Scientist: The target is a YlxR domain-containing protein from Actinomycetes, and the binder is an antibody Fv. How does the starting design sit on it?

Target: MRTCVGCRQCRPAAELVRLVADTGVNPPVVVIDHRKTMSGRGAWLHPDPECLGLAVQRKAFVRAFRIGGLTVDSDLLMREIESVATQRGRHKPATEEQVAEDMSTP

Starting design: VH: EVQLVQSGAEVKKPGSSVKVSCKASGGSLRDSAISWVRQAPGQGLEWMGGIYPIPDYANYAQKFQGRVTITADESTSTAYMELSSLRSEDTAVYYCARKGFDYYYGELGIASWGQGTLVTVSS VL: NFMLTQPHSVSESPGKTVTISCTRSSGSSSLGWRYWYQQRPGSAPTTVIYRNDERPSGVPDRFSGSIDSSSNSASLTISGLKTEDEADYYCQSLDVSLLALVFGGGTKLTVL

This is the structural model for those sequences.
Amino acid sequence: MRTCVGCRQCRPAAELVRLVADTGVNPPVVVIDHRKTMSGRGAWLHPDPECLGLAVQRKAFVRAFRIGGLTVDSDLLMREIESVATQRGRHKPATEEQVAEDMSTP
Amino acid sequence: EVQLVQSGAEVKKPGSSVKVSCKASGGSLRDSAISWVRQAPGQGLEWMGGIYPIPDYANYAQKFQGRVTITADESTSTAYMELSSLRSEDTAVYYCARKGFDYYYGELGIASWGQGTLVTVSS
Amino acid sequence: NFMLTQPHSVSESPGKTVTISCTRSSGSSSLGWRYWYQQRPGSAPTTVIYRNDERPSGVPDRFSGSIDSSSNSASLTISGLKTEDEADYYCQSLDVSLLALVFGGGTKLTVL
């Protein structure tokens, strides 16, 4: 379970995307950690334009990463988030089927 | 499905304020955004602002900044929009609107509209 | 920071197909979700399309939405036009940087 930094709802990590600060560039920039393998402090977000907008407007990334000069490219992040959301919406929920196949008792 | 019921029509004088209520039934405001959208006679839809009860955040269109206050009372499932320093050009139908919820985290847009509240500002 | 442009009016005969465009003004090729609302005279708007191409329950399948990223635009298509489809139609998107709803200017559909 992870908390979305936009809407502040606590949800399974599989429903969220992980974001990290890439400090290998100057100024540092927020990027999506698609494979959830990047080191460093992570923030979690629904792949949803509204949750991204909340996070941007409330300065949630600056608070989460505590890095001065951190930049957020809303258009780039929005495209990546829309891609994730379209991908998930186009496919049936694998978790629901896998949970149903794994269930022996409630 | 959430139904939105707004307060009744009002006639106001220039310089006064109006407070319109929007009560949700059949659901909670807790995980939903409520937007306020107005429509002047013969004109299009104009976003005024909105509120997220969680994380308790209100945001306003620049045009209305300083004149509009949007609040919500979760215990009564009611949102409010107050517009101050009224002018004749504020004559419009005022709608509240609730954004829908999506299992797969896409925006659903506005899932429910209130019936509208006519506010007439005349001297 | 962007505007959504719609034709002011469109008209078509019953049984035919009409398409209403919604073009984003900025040079960004950002897709942004598009939403479509129908408003009959004297009534509140109702949602007919969400997330580019999805229909709420109760909306006939003759209403469809599409996106053309090459022109940074969206379209609402209404096939098998009926006289009850005569209404104003608004597209809408979210400006993520401002967390602001942006509406198109609206399109009056006349069914002749």

Colleague: All structures and outcomes here are computed predictions, and none is measured. HC and LC mark the binder's heavy and light chains, each numbered sequentially, and unprefixed residues belong to the target.

The Fv covers a helical stretch from Pro49 to Arg58. There, Glu50 takes a hydrogen bond from HC Tyr52 and forms a salt bridge with HC Lys99, while HC Tyr57 and LC Leu99 rest against Leu54 and Gln57. To one side, HC Pro55 meets Cys7, Arg8 and Arg58. To the other, CDR-L1 reaches the helix carrying Glu82.

Scientist: What does the first round, LC Leu31Lys, do?

Colleague: Predicted affinity falls. The CDR-L1 leucine only grazes Glu82. Lysine makes a backbone hydrogen bond to it, and LC Ser30 picks up Met78, but no salt bridge appears. These gains don't explain the decline.

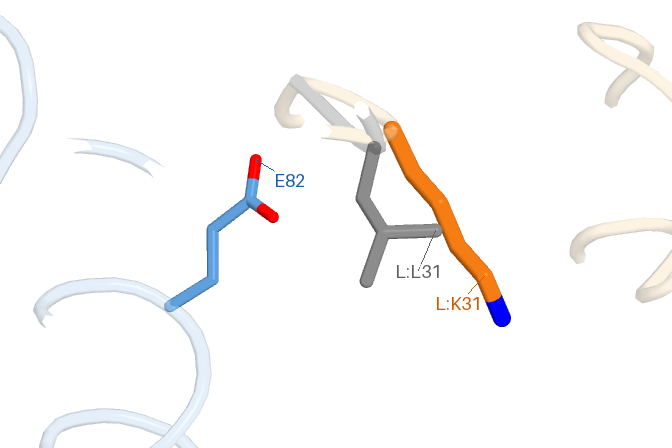
LC Leu31Lys beside Glu82, with the old side chain gray, the new one orange and target residues blue. The close-ups each come from a single predicted structure, whose polar contacts are dashed; the text counts only contacts that most of the models share.

Scientist: And HC Tyr52Ile, in CDR-H2?

Colleague: It is strongly disfavored by the calculation. Tyrosine lies against Glu50 and Leu54 and hydrogen-bonds to the glutamate. Isoleucine has neither ring nor hydroxyl, which may be the problem, though the variant cannot be placed reliably on the target.

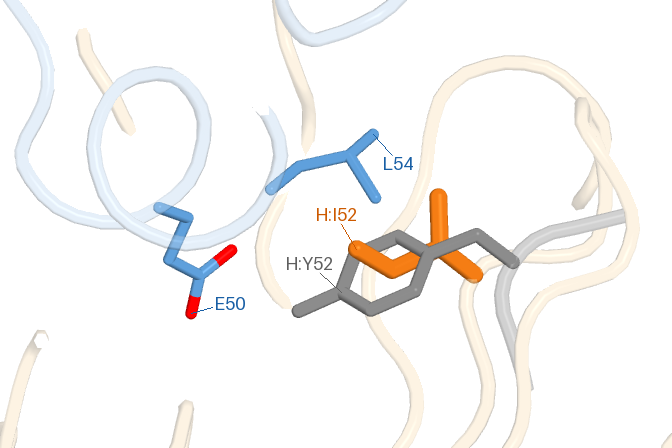
HC Tyr52Ile with target Glu50 and Leu54.

Scientist: What about a polar residue there, HC Tyr52Asp?

Colleague: Predicted affinity falls steeply, again without a trustworthy pose. Aspartate would replace a hydrogen-bond donor with a negative charge near Glu50, and would offer Leu54 little nonpolar surface.

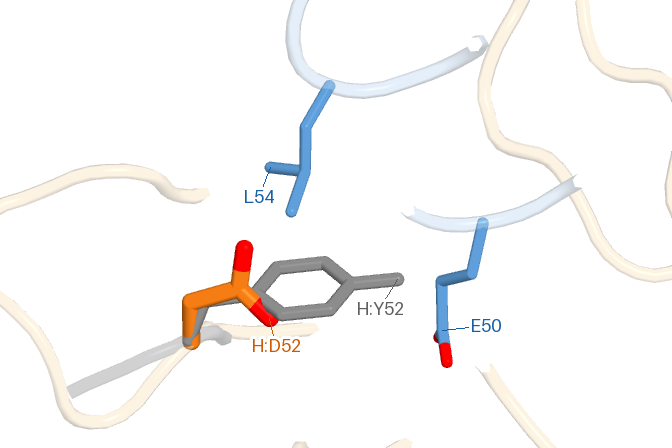
HC Tyr52Asp laid onto the earlier design's pose, with Glu50 and Leu54.

Scientist: How does HC Pro55Ala fare, in the same loop?

Colleague: It is computed to be favorable and becomes the best design so far. Proline sits against Cys7, Arg8 and Arg58, whereas alanine only brushes that patch. Meanwhile HC Ile54 gains contact with Gln9 and HC Phe101 with Cys51, although LC Gly32 loses its backbone hydrogen bond to Glu82. Removing the rigid ring may let neighboring residues settle better.

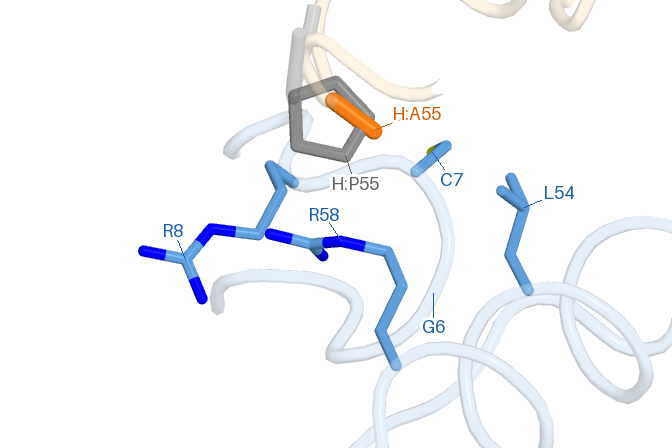
HC Pro55Ala among Gly6, Cys7, Arg8, Leu54 and Arg58.

Scientist: With that alanine kept, what comes of LC Trp33Asn?

Colleague: The calculation disfavors it. This CDR-L1 tryptophan spans Pro49, Glu82 and Ala85, with a backbone hydrogen bond to Glu82. Asparagine hardly reaches even Glu82. LC Gly32 recovers its hydrogen bond, but that apparently cannot replace a broad ring surface.

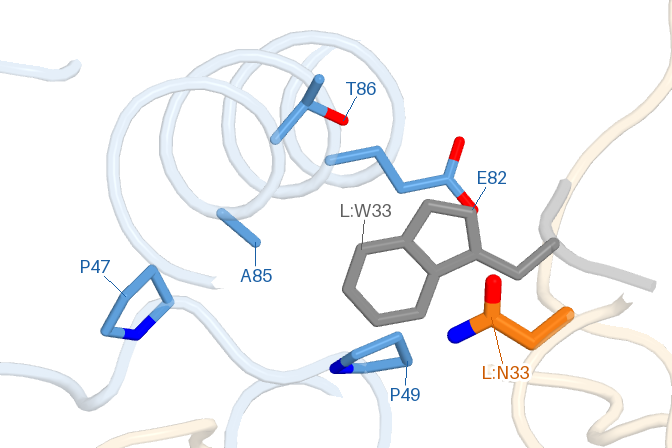
LC Trp33Asn near Pro49, Glu82 and Ala85.

Scientist: And LC Trp33Phe?

Colleague: Predicted affinity is about level, so tryptophan stays. Phenylalanine covers the same three residues without the backbone hydrogen bond. Elsewhere, LC Asn52 bonds to Glu82, LC Ser30 meets Met78 and HC Ile54 meets Arg8. A smaller aromatic ring seems sufficient.

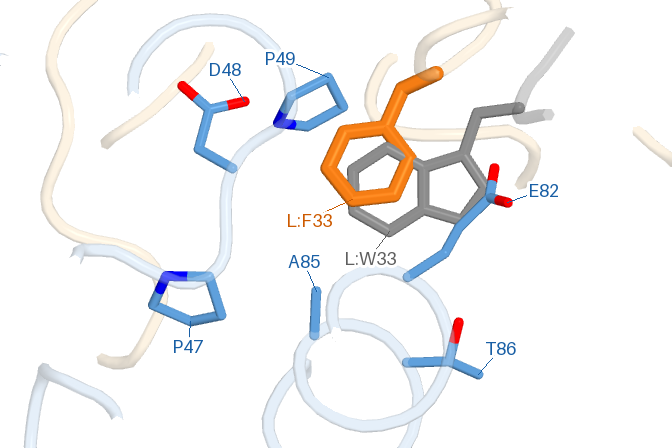
LC Trp33Phe with Pro49, Glu82, Ala85 and neighboring target residues.

Scientist: Turning to CDR-H3, what does HC Tyr103Glu do?

Colleague: It is computed to be unfavorable. Tyrosine leans on His46, while glutamate makes only a glancing contact with Glu15. HC Phe101 also loses Cys51, though HC Glu107 gains Asp48 and LC Leu99 gains Glu50. Trading a ring for another acid probably suits this acidic region poorly.

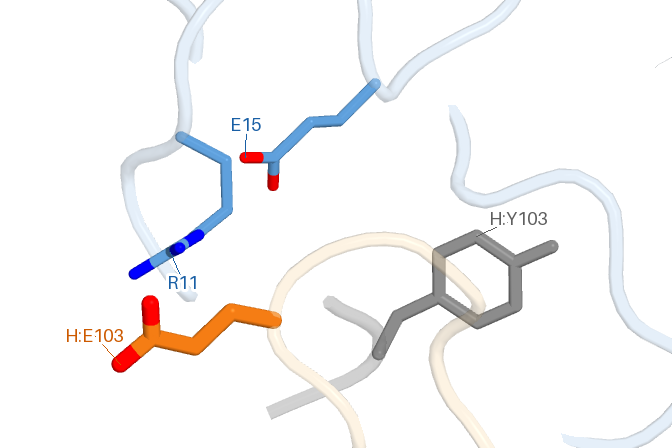
HC Tyr103Glu near Arg11 and Glu15, with the old binder laid onto the new pose.

Scientist: What happens in the round with LC Ser97Asn?

Colleague: Predicted affinity rises, and the edit joins HC Pro55Ala in the best design so far. This CDR-L3 position keeps its backbone hydrogen bond to Gln57 and adds hydrogen bonds to Ser74 and Asp75. The longer amide side chain plausibly reaches partners that serine cannot. Farther away, HC Tyr103 gains Arg11 and HC Phe101 loses Cys51.

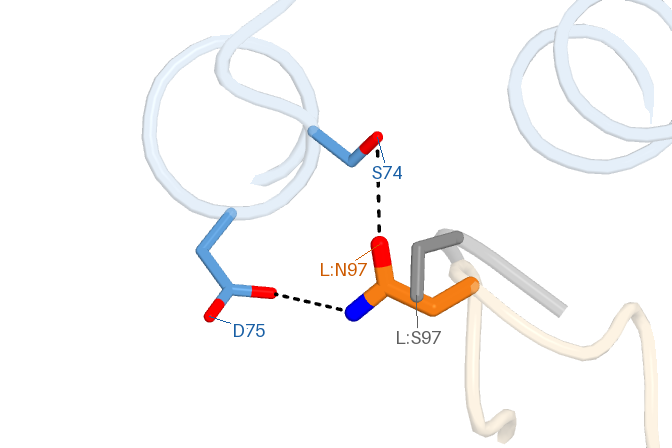
LC Ser97Asn with Ser74 and Asp75.

Scientist: How does LC Trp33Phe behave on this background?

Colleague: The calculation again has no real preference, and tryptophan is retained. The ring still covers Pro49, Glu82 and Ala85, adding Met78 but lacking the backbone hydrogen bond. The pose shifts, bringing HC Phe101 against Cys7, Glu50 and Cys51, while HC Tyr103 leaves Arg11 and HC Tyr105 leaves Gly89. Gains and losses may cancel.

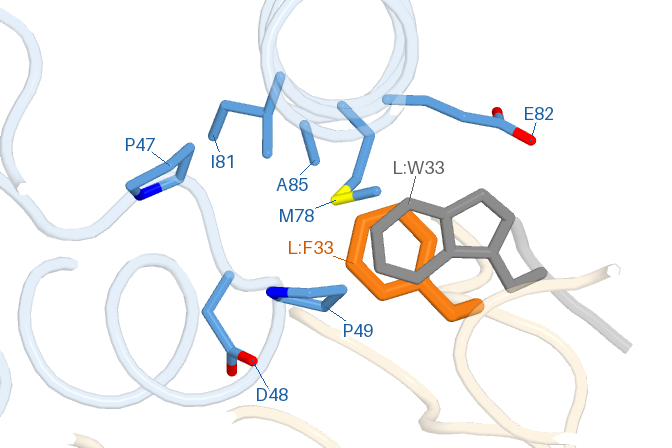
LC Trp33Phe among Pro49, Met78, Glu82 and Ala85.

Scientist: What about HC Tyr52Pro?

Colleague: It is computed to be highly unfavorable, and no dependable pose emerges. Proline cannot donate tyrosine's hydrogen bond to Glu50, and it probably covers less of Glu50 and Leu54.

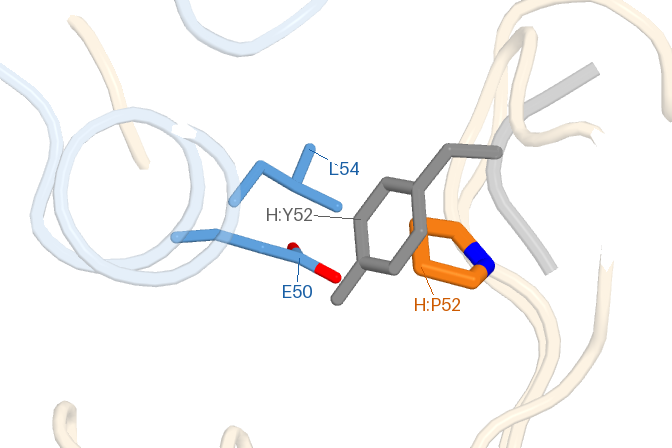
HC Tyr52Pro with Glu50 and Leu54.

Scientist: Back in CDR-L1, how does LC Gly32Asn do?

Colleague: Predicted affinity falls. Glycine only skims Met78 and Glu82, while asparagine contacts the first and makes a backbone hydrogen bond to the second. However, HC Tyr103 loses Arg11 and HC Tyr105 loses Gly89. Accommodating a side chain here may disturb the fit elsewhere, even though HC Glu107 moves away from the like charge of Asp48.

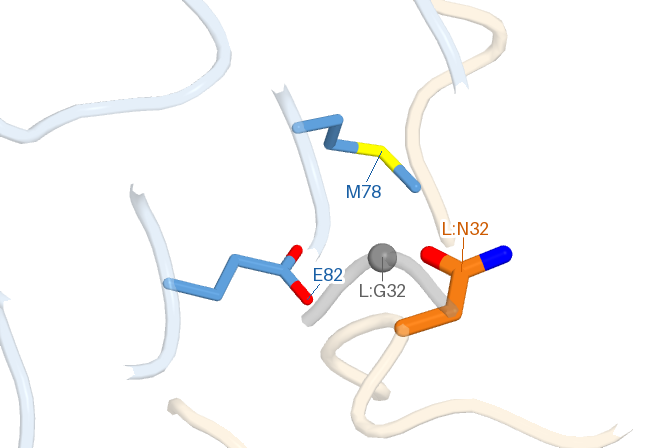
LC Gly32Asn beside Met78 and Glu82.

Scientist: And HC Tyr52Val?

Colleague: The calculation disfavors it heavily. Valine keeps the contact with Leu54 but loses both the packing and the hydrogen bond at Glu50, and HC Ala55 parts from Cys7. HC Glu107 is no longer close to Glu50, yet that relief does not compensate. Nonpolar contact with Leu54 alone seems insufficient.

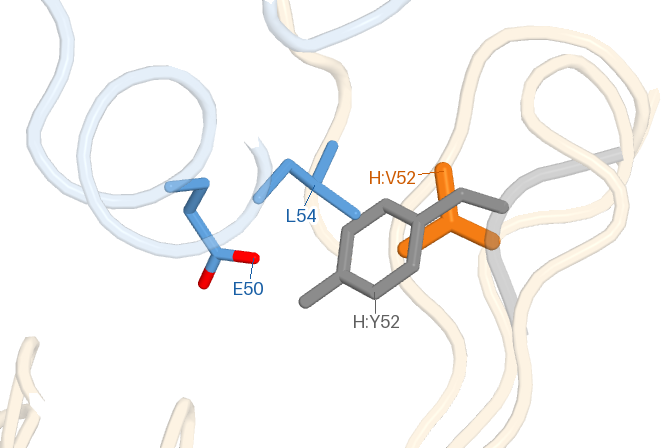
HC Tyr52Val with Glu50 and Leu54.

Scientist: What does LC Leu99Phe do in CDR-L3?

Colleague: Predicted affinity falls sharply. Both side chains touch Glu50, Gly53, Leu54 and Gln57, so the visible changes lie elsewhere. HC Ile54 loses Gln9, HC Ala55 loses Cys7 and LC Val96 loses Ser74, against gains for HC Phe101 at Cys7 and LC Trp33 at Asp48. The bulkier ring may wedge the Fv into a poorer fit on the helix.

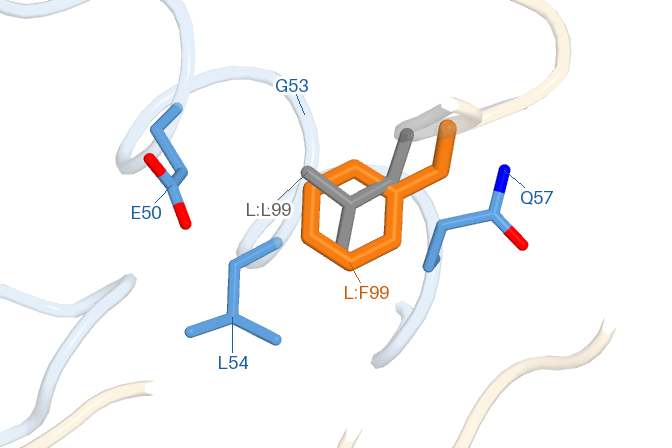
LC Leu99Phe against Glu50, Gly53, Leu54 and Gln57.

Scientist: What if the proline returns, with HC Ala55Pro?

Colleague: That is computed to be unfavorable, so alanine stays. Proline extends the contact from Cys7 to Arg8, Leu54 and Arg58, but HC Ile54 loses Gln9. This mirrors the earlier round and suggests that the loop's overall seating matters more than how much this one residue touches.

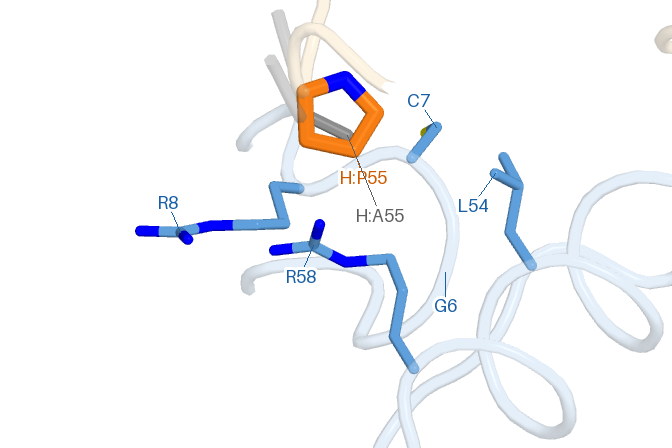
HC Ala55Pro among Gly6, Cys7, Arg8, Leu54 and Arg58.

Scientist: How about LC Gly32Lys?

Colleague: It is strongly disfavored by the calculation. Like asparagine, lysine turns glycine's faint contacts into packing on Met78 and a backbone hydrogen bond to Glu82. But LC Leu31 comes away from Asp75 and Met78, and HC Ala55 from Cys7. Both replacements suggest there is little room here.

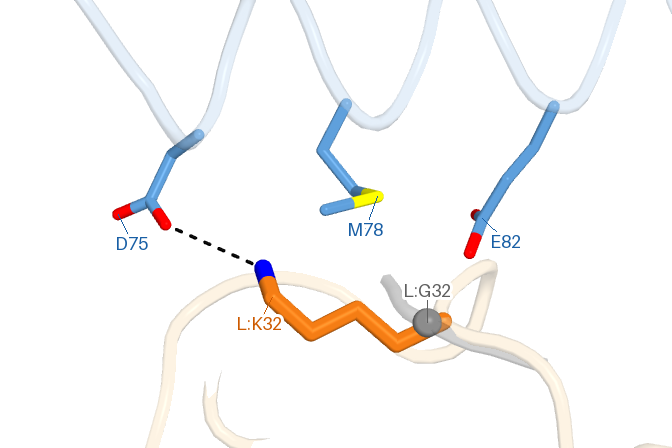
LC Gly32Lys near Asp75, Met78 and Glu82.

Scientist: And HC Lys99His, in CDR-H3?

Colleague: Predicted affinity falls a long way. Lysine forms salt bridges with Asp48 and Glu50, while the histidine variant has no reliable placement. Histidine is shorter and mostly uncharged at neutral pH, so it probably cannot serve that acidic pair.

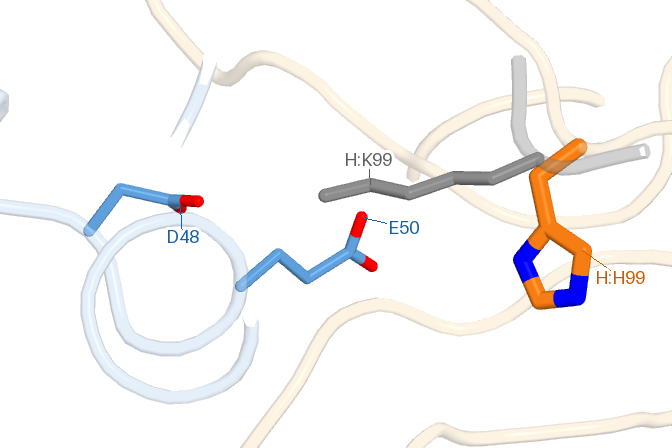
HC Lys99His with Asp48 and Glu50.

Scientist: What does HC Ile54Arg do in CDR-H2?

Colleague: The calculation favors it, making this the best design so far. Arginine lies against Arg8 and Gln9, just as isoleucine does, so the contacts don't explain the gain. Its long aliphatic stem can supply similar packing, but no new salt bridge or hydrogen bond appears for it.

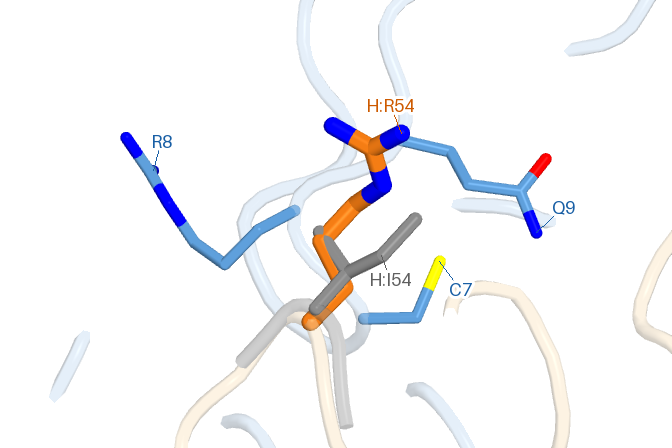
HC Ile54Arg beside Cys7, Arg8 and Gln9.

Scientist: Which design ranks highest overall?

Colleague: The one carrying HC Pro55Ala + LC Ser97Asn + HC Ile54Arg. Its predicted affinity is far above the starting design's, and its interface is modelled with confidence.

Final design: VH: EVQLVQSGAEVKKPGSSVKVSCKASGGSLRDSAISWVRQAPGQGLEWMGGIYPRADYANYAQKFQGRVTITADESTSTAYMELSSLRSEDTAVYYCARKGFDYYYGELGIASWGQGTLVTVSS VL: NFMLTQPHSVSESPGKTVTISCTRSSGSSSLGWRYWYQQRPGSAPTTVIYRNDERPSGVPDRFSGSIDSSSNSASLTISGLKTEDEADYYCQSLDVNLLALVFGGGTKLTVL

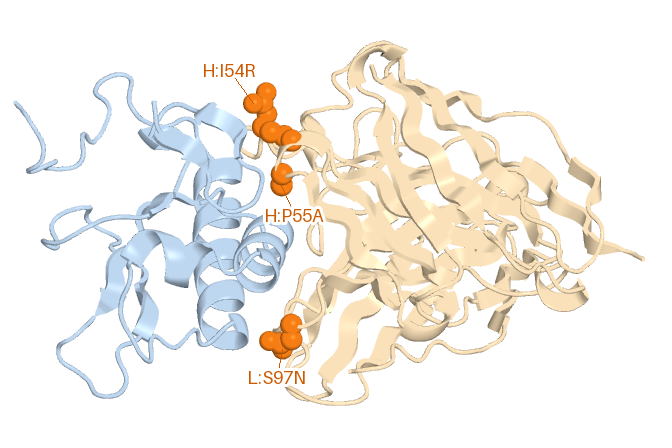
The whole final complex, with the target pale blue, the binder pale orange and side chains that differ from the start as orange spheres.

Scientist: So what does this target want from a binder?

Colleague: The predictions favor a core built around its acidic residues: a long, positive HC Lys99 for Asp48 and Glu50, and HC Tyr52 to hydrogen-bond with Glu50 while covering Leu54. Beside them, LC Leu99 provides an aliphatic side chain that fits the helix. The patch of Pro49, Glu82 and Ala85 prefers an aromatic residue at LC position 33, with tryptophan and phenylalanine about equal.

Around that core, they favor a small alanine at HC position 55, arginine over isoleucine at HC position 54, and an asparagine at LC position 97 that can hydrogen-bond to Asp75.

They argue against replacing HC Tyr52 or HC Lys99, enlarging LC Leu99 to phenylalanine, or giving LC Gly32 a bulky side chain. Also disfavored are proline at HC position 55, glutamate at HC position 103, lysine at LC position 31 and asparagine at LC position 33. Judge each edit across the whole interface, because added local contact often comes with a fall in predicted affinity.